The target is a DUF4911 domain-containing protein from a Clostridiales bacterium, possibly a single domain of it. Its binding site lies mainly on strands near the N-terminus, where a largely hydrophobic stretch runs into a row of arginines, with helical residues alongside.

Target sequence: MRSLEVLRRRTQLGDTDCTLVYFITVDDIADAATELRFESYGVGITICERDETAVVRCVTQSSLSVFELVRKLHDHTVTPVTVADVVYDWLACCEAAS

The binder is an antibody Fv, with its heavy chain (HC) and light chain (LC) each numbered sequentially.

Starting design: VH: QVQLQESGPGLVAPSQSLSITCTVSGFSLTDYSVNWVRQPPGKGLEWLGMIYLAGVTEYNSALKSRLSISKDNSKSQVFLKMNSLHTDDTARYYCARSEDDTINYWGQGTTLTVSS VL: DIVLTQSPASLSASVGETVTITCRASGNVRTWLAWYQQKQGKSPQLLVYSASKLADGVPSRFSGSGSGTQYSLKINSLQPEDFGSYYCQHDYDPPWTFGGGTKLEIK

Predicted complex (target, then binder):
């Protein structure tokens, strides 16, 4: 699993000022049945000041879709605690058939 | 050793386009964001925009319609393009690395003169 | 966009004096504010980040302070090498902006 920082947001969570780092994860997948190799993309969020991280791996094979998802997570100030629920709602609603 | 070096055309006519290249060394563009900042002669600093590690960009609101920032990680190069130049765009143009959103290394800058 | 207003625009002082430069933000930047020094003909250099943290190699006679919309840079015991221009800059949410600058001249 590799990760790449995409966006940052500085905000206040409770009484503390925080830096949220929004990143993608990349997993290299080898499908034994087809011998195909491909990348699967996930998302993650870190609160730097709290050393708090959550990752949802292997969300989509579309790099375009994962960047759009990360932008939405950033724009709505999604936190590590809620990221999994937000991603699963996105998959149920918004991800077109892959 | 961290270095950034800007190169550009020097002199450009009004209404033309600017293209400036920032060549970096001592770090990878996959690890740090890069900013563009300009300074008109005898005036203050103006932030133009930045490109994040994954290639997402942010721009100065007043200049957004004329600016484009891109990069080539394999060549260690960041590019600034600006369209529809005015004489007011005459300035020294810097590229600068930020670490955790703090700009901490600057190039020497390259001068652009917009004149007919 | 957040506008940063520096004062004074220019300042003249003698070696050994203490000077203070102020930066007022049009909105709360939550201590995400940096200070830069620019000597004549040179690139800017980082002095202070996060309102009060000194960058590596910066002499302890420099100090930053402030919160909310009001920030200050203080230079104790002014030295000849301190002349030049000083800029504040916020690195809260983009777009980022610089203050108008303060020119410090040594008498």
């Amino acid at each position: 699993m590799r990760s790449l920082e995409v966006l940052r947001r500085r905000t206040q969570l409770g009484d503390t000022d925080c830096t949220l780092v929004y990143f993608i994860t990349v997993d290299d997948i080898a499908d034994a049945a087809t011998e195909l190799r491909f990348e699967s993309y996930g998302v993650g969020i870190t609160i730097c000041e709290r050393d708090e991280t959550a990752v949802v791996r292997c969300v989509t094979q579309s790099s375009l879709s994962v960047f759009e998802l990360v932008r939405k997570l950033h724009d709505h100030t999604v936190t590590p605690v809620t990221v999994a629920d937000v991603v699963y709602d996105w998959l149920a609603c918004c991800e077109a058939a892959s | 050793q961290v270095q950034l070096q800007e190169s550009g055309p020097g002199l450009v006519a009004p209404s033309q386009s600017l293209s400036i290249t920032c060549t970096v060394s001592g770090f990878s563009l996959t690890d740090y964001s890069v900013n563009w900042v300009r300074q008109p002669p005898g005036k203050g600093l103006e932030w133009l925009g930045m490109i994040y590690l994954a290639g997402v960009t942010e721009y100065n609101s007043a200049l957004k319609s004329r600016l484009s920032i891109s990069k080539d990680n394999s060549k260690s190069q960041v590019f600034l393009k600006m369209n529809s130049l005015h004489t007011d765009d005459t300035a020294r143009y810097y590229c600068a690395r930020s670490e955790d959103d703090t700009i901490n290394y600057w190039g020497q800058g390259t001068t652009l003169t917009v004149s007919s | 966009d957040i506008v940063l207003t520096q004062s004074p625009a220019s300042l003249s002082a003698s070696v050994g004096e203490t000077v203070t430069i102020t930066c007022r933000a049009s909105g709360n930047v939550r201590t995400w504010l940096a200070w830069y020094q620019q000597k004549q003909g040179k690139s800017p250099q980082l002095l202070v980040y996060s309102a009060s943290k000194l960058a590596d190699g910066v002499p302890s006679r420099f100090s930053g302070s402030g919160s909310g919309t009001q920030y200050s840079l203080k230079i104790n015991s002014l030295q000849p090498e301190d002349f030049g221009s000083y800029y504040c800059q916020h690195d809260y949410d983009p777009p980022w902006t610089f203050g108008g600058g303060t020119k410090l001249e040594i008498k």

All structures and binding outcomes described here are predicted by computation, and none has been measured experimentally.

At the start, HC Tyr52, Leu53, Ala54 and Val56 in CDR-H2 cover target Leu4 through Leu7 and Phe67, while HC Glu58 pairs with target Arg71. Aspartates in CDR-H3 and CDR-L3 form salt bridges with target Arg8, Arg9 and Arg10. Each design is made from, and compared with, the best one so far, called the template.

## Design 1: LC Y92F

With LC Y92F in CDR-L3, the design ranks about level with the template. Phenylalanine rests against target Arg10 as tyrosine does, suggesting that the hydroxyl adds little. The change is not kept.

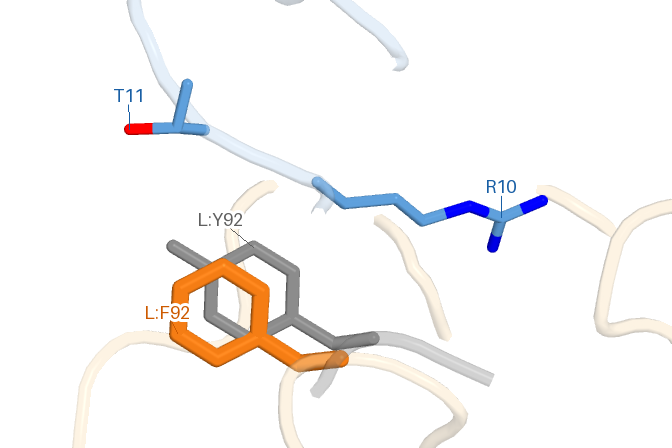
LC Y92F near target Arg10 and Thr11, with the old side chain in gray, the new one in orange and target residues in blue. These views use one predicted model apiece and draw its polar contacts as dashes; the text follows the consensus of the predictions, so the two can differ.

## Design 2: HC L53V and D101S

Combining HC L53V in CDR-H2 with HC D101S in CDR-H3 gives a lower-ranking design. In the template, HC Leu53 contacts target Glu5, and HC Asp101 lies against target Arg8 and pairs with Arg10. The variant cannot be placed reliably, so its contacts are unknown. Losing the charge or shortening the hydrophobic side chain could be responsible, and neither change is retained.

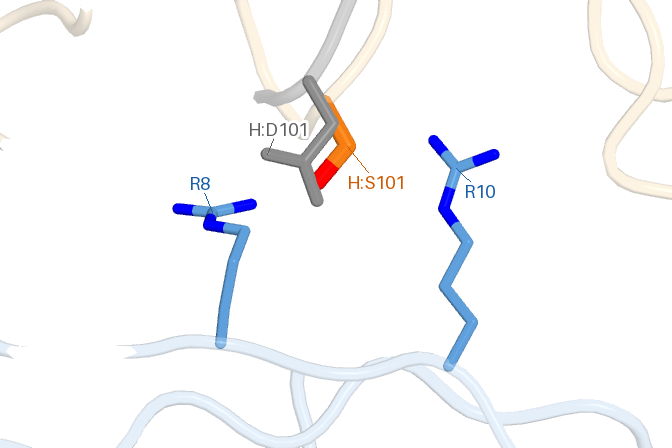
HC D101S with target Arg8 and Arg10.

## Design 3: HC L53P

HC L53P on its own is predicted to make the antibody bind much more tightly. Proline keeps the contact that leucine makes with target Glu5. Elsewhere, HC Thr30 now meets target Leu4, and HC Asp101 adds a salt bridge to target Arg8. Because proline restricts the backbone, it may hold CDR-H2 in a shape that seats the neighboring loops better. This design becomes the template.

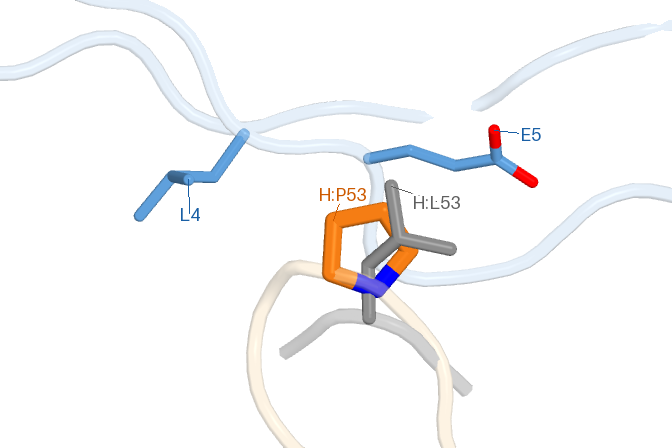
HC L53P beside target Leu4 and Glu5.

## Design 4: HC T30Y and Y52I

The design carrying HC T30Y in CDR-H1 and HC Y52I in CDR-H2 ranks far lower. The template sets HC Thr30 against target Leu4 and HC Tyr52 along target Glu5, Val6 and Leu7, whereas the variant has no dependable bound model. Isoleucine may cover the strand less well than a flat ring, or the added bulk at HC position 30 may not fit. Both changes are dropped.

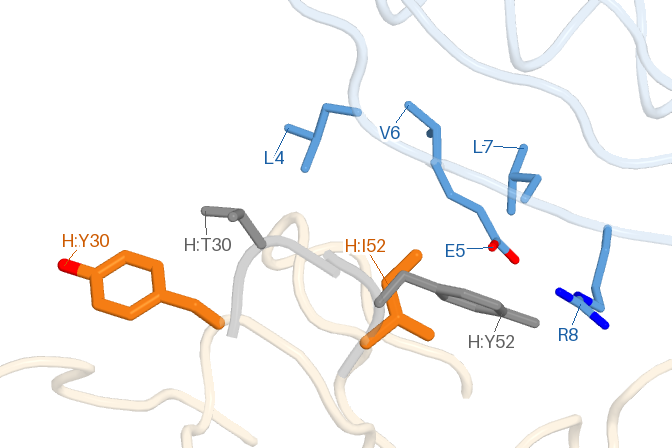
HC Y52I and T30Y with target Leu4 through Arg8.

## Design 5: HC D101W and LC Y92D

Tighter binding is predicted when HC D101W is paired with LC Y92D. HC Trp101 gives up the aspartate's salt bridges to target Arg8 and Arg10 and instead lies against Arg8, Arg9 and Arg10. LC Asp92 only grazes target Arg10, where tyrosine sat closely, and LC Arg30 gains contact with that residue.

An indole can stack on arginine side chains, which may compensate for the lost salt bridges, while the new aspartate keeps a negative charge nearby. The two contributions cannot be separated, and both changes enter the template.

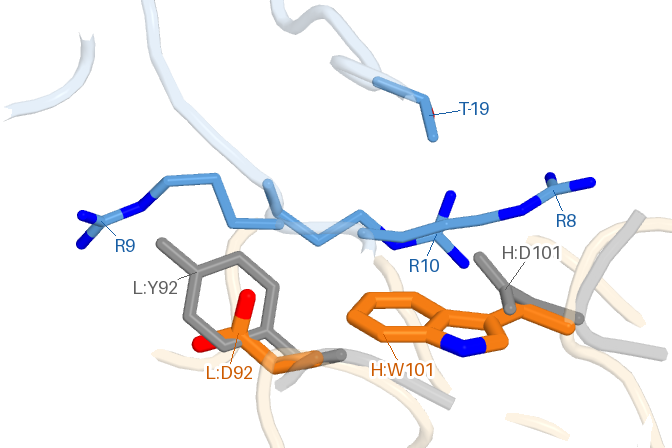
HC D101W and LC Y92D with target Arg8, Arg9, Arg10 and Thr19.

## Design 6: HC E99T and LC T31K

HC E99T in CDR-H3 and LC T31K in CDR-L1 together rank higher. Neither residue at HC position 99 has a stable target contact, and LC Lys31, like the threonine, only brushes target Asp17. A lysine near that acid may be electrostatically favorable, but the contacts do not explain the gain. Both changes are carried forward.

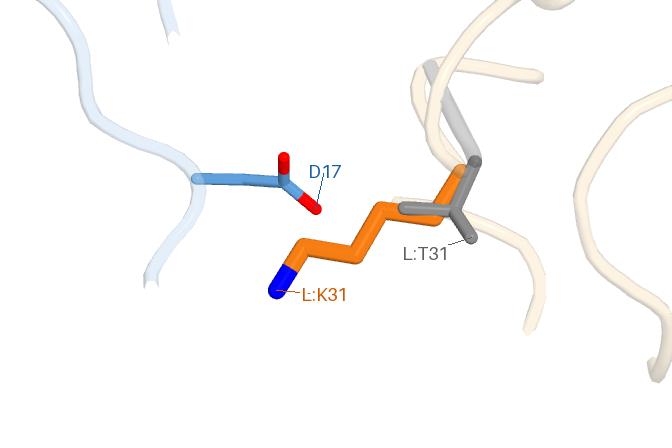
LC T31K near target Asp17.

## Design 7: HC T30N and Y52D

With HC T30N and HC Y52D, the antibody is predicted to bind far more weakly. No reliable arrangement emerges to compare with HC Thr30 on target Leu4 and HC Tyr52 along the strand. Aspartate removes the ring and brings a negative charge near target Glu5, either of which could be costly, although the asparagine may contribute too. The template stands.

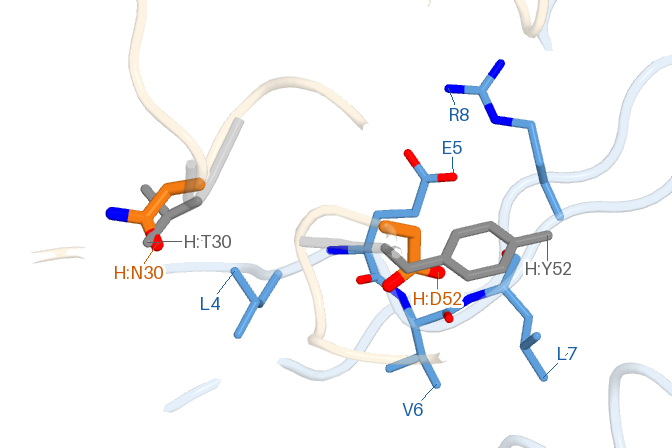
HC Y52D and T30N, laid onto the template's pose, with target Leu4 through Arg8.

## Design 8: HC P53W and W101E

Introducing HC P53W and HC W101E sends the design far lower in rank. In the template, HC Pro53 touches target Leu4 and Glu5, and HC Trp101 spans the target's arginine row. The variant's placement is uncertain. It plausibly suffers from losing the loop constraint, the aromatic surface or both, and glutamate's complementary charge does not rescue the pair. Neither change is kept.

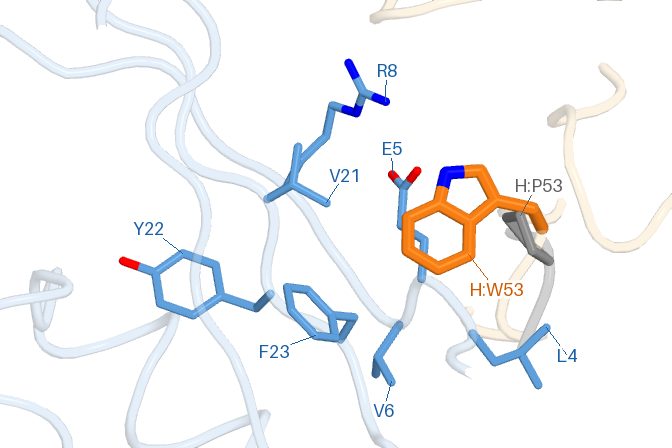
HC P53W, superposed on the template's pose, with target residues including Leu4, Glu5, Val6 and Arg8.

## Design 9: HC A54G and LC D91K

Much weaker binding is predicted for HC A54G with LC D91K. HC Ala54 nestles among target Leu4, Val6 and Phe67 and makes a backbone-to-backbone hydrogen bond with target Glu5. LC Asp91 holds target Arg10 through a salt bridge and a backbone hydrogen bond.

The new contacts cannot be assigned, but either change could be harmful. Glycine removes a methyl group and loosens the loop, while lysine puts a positive charge beside an arginine. The template is unchanged.

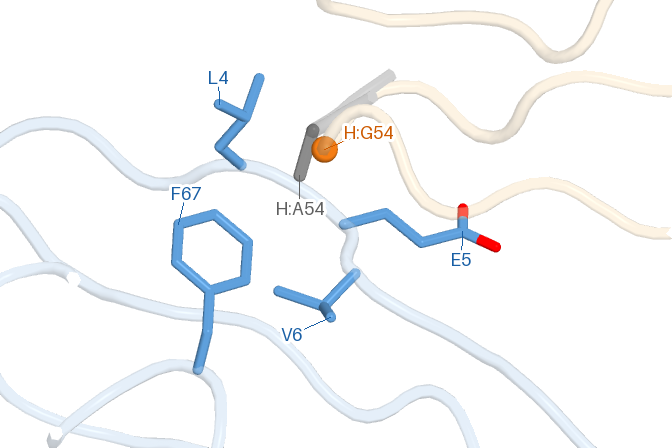
HC A54G, laid onto the template's pose, with target Leu4, Glu5, Val6 and Phe67.

## Design 10: HC V34M and LC W96F

The combination of HC V34M in CDR-H1 and LC W96F in CDR-L3 ranks higher. Neither position consistently touches the target before or after. Elsewhere, HC Asp100 recovers its salt bridge to target Arg8 and LC Asp93 meets target Arg10, while HC Val56 loses contact with target Phe67. The effect is probably indirect, perhaps through repacking beneath the loops. Both changes join the template.

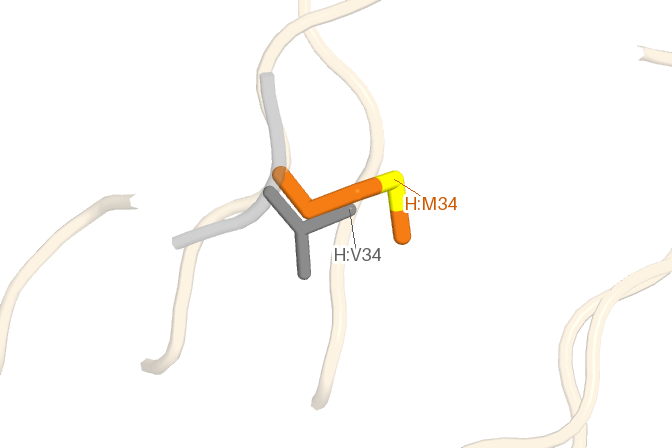
HC V34M, with no target residue close enough to be drawn.

## Design 11: HC I103L and LC P94F

Adding HC I103L in CDR-H3 and LC P94F in CDR-L3 yields a design predicted to bind more tightly. Old and new side chains alike lack lasting target contacts. However, HC Tyr52 gains a hydrogen bond to the backbone of target Arg8, and LC Trp32 reaches target Cys18. Contact is lost between HC Pro53 and target Leu4, HC Trp101 and target Arg9, and LC Arg30 and target Arg10. This exchange suggests that the loops settle differently, though neither change can be credited alone. The design becomes the template.

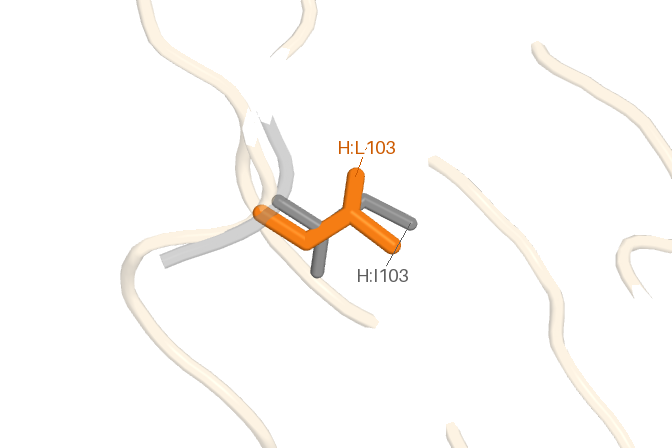
HC I103L, with no target residue near enough to show.

## Design 12: HC Y52T and LC K31R

HC Y52T with LC K31R ranks far lower. HC Thr52 touches target Val6 and hydrogen bonds to its backbone, but lacks the tyrosine's reach to target Glu5, Leu7 and Arg8. LC Arg31 only skims target Asp17, against which the template's lysine now rests. LC Trp32 also loses target Cys18. New contacts from HC Val56 to target Val6 and from LC Arg30 to target Arg10 apparently fail to compensate, and the changes are discarded.

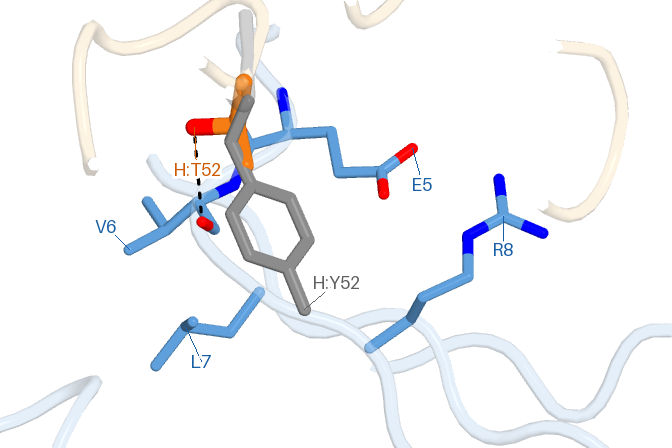
HC Y52T with target Glu5, Val6, Leu7 and Arg8.

## Design 13: HC P53R and V56R

The CDR-H2 changes HC P53R and HC V56R are predicted to weaken binding greatly. HC Pro53 and Val56 contact target Glu5 and Leu7, respectively, but the arginines have no trustworthy placement. Although target Glu5 offers an opposite charge, long cationic side chains may fit poorly on this mostly hydrophobic patch near target Arg71. The template is retained.

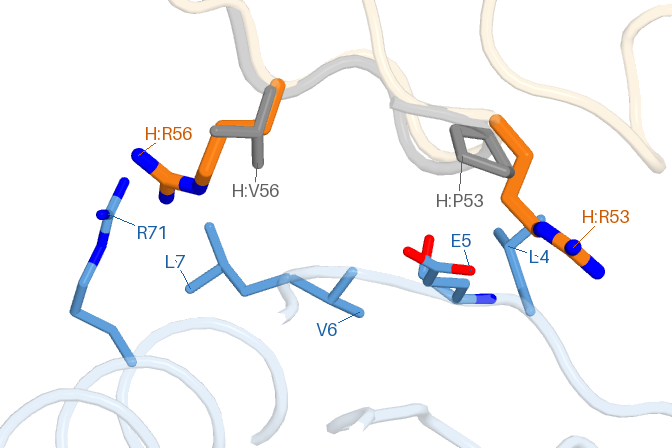
HC V56R and P53R, superposed on the template's pose, with target Leu4 through Leu7 and Arg71.

## Design 14: HC Y52N and LC R30Y

When HC Y52N is joined by LC R30Y in CDR-L1, the design ranks far lower. Its bound position is unresolved. In the template, LC Arg30 only lightly touches target Arg10, Thr11, Gln12 and Asp17, whereas HC Tyr52 both covers the strand and hydrogen bonds to it. Losing that tyrosine therefore seems the likelier cause, though it is not isolated. Neither change is adopted.

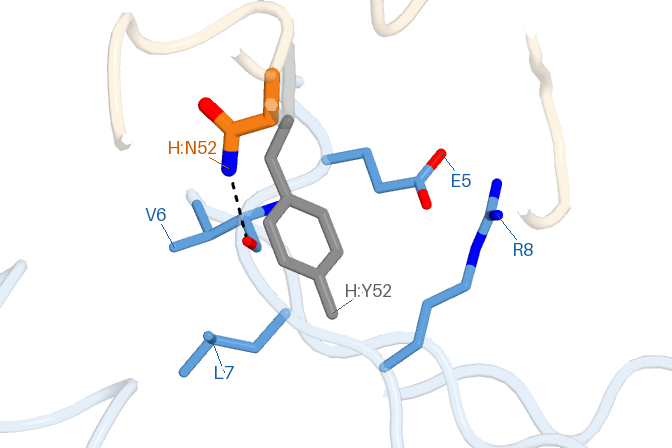
HC Y52N beside target Glu5 through Arg8.

## Design 15: HC Y52H and P53L

A design with HC Y52H and HC P53L is predicted to bind far more weakly. The template's tyrosine and proline both meet target Glu5, but their replacements cannot be positioned with confidence. Histidine may be too short to reproduce the hydrogen bond to target Arg8, and leucine reverses the favorable change of design 3. The template stays.

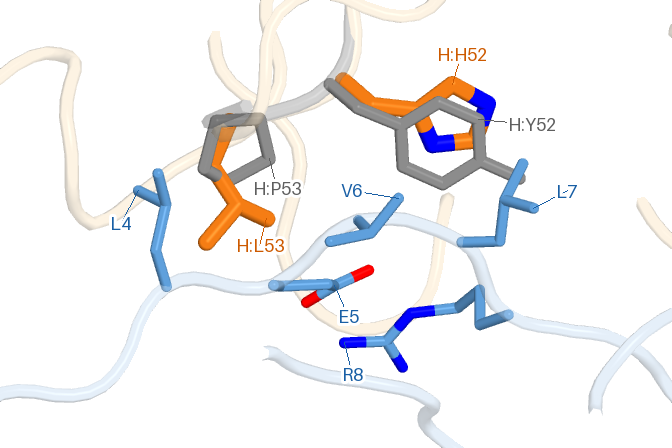
HC Y52H and P53L, laid onto the template's pose, with target Leu4 through Arg8.

## The resulting antibody

Design 11 is the best overall and ranks far higher than the start, with a confidently modelled interface. It carries HC V34M, L53P, E99T, D101W and I103L, together with LC T31K, Y92D, P94F and W96F.

Final design: VH: QVQLQESGPGLVAPSQSLSITCTVSGFSLTDYSMNWVRQPPGKGLEWLGMIYPAGVTEYNSALKSRLSISKDNSKSQVFLKMNSLHTDDTARYYCARSTDWTLNYWGQGTTLTVSS VL: DIVLTQSPASLSASVGETVTITCRASGNVRKWLAWYQQKQGKSPQLLVYSASKLADGVPSRFSGSGSGTQYSLKINSLQPEDFGSYYCQHDDDFPFTFGGGTKLEIK

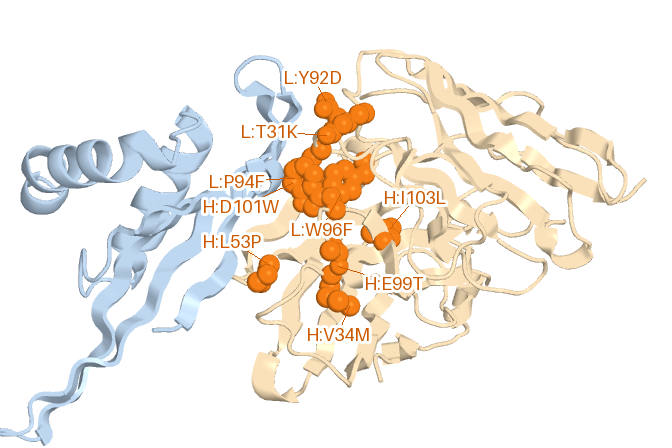
The final complex, with the target in pale blue, the binder in pale orange and side chains that differ from the start as orange spheres.

## What the predictions favor

Along the target's hydrophobic strand, the predictions favor a closely fitting CDR-H2. This means tyrosine at HC position 52 for surface coverage and a hydrogen bond, proline at 53, and compact nonpolar residues at 54 and 56, with HC Thr30 beside target Leu4. The proline is the only improvement traced to a single change.

Around target Arg8 and Arg10, they favor a mixture of acids and aromatics. HC Asp100 and LC Asp91 supply salt bridges, HC Trp101 and LC Trp32 supply broad rings, and LC Lys31 lies against nearby target Asp17. Paired changes at supporting positions without steady target contact also improve predicted binding.

The predictions disfavor designs that replace HC Tyr52 or Pro53, put bulky or positive side chains into CDR-H2, or combine glycine at HC position 54 with a charge reversal at LC position 91. These cautions all come from paired changes, so the cost of each individual substitution remains an inference.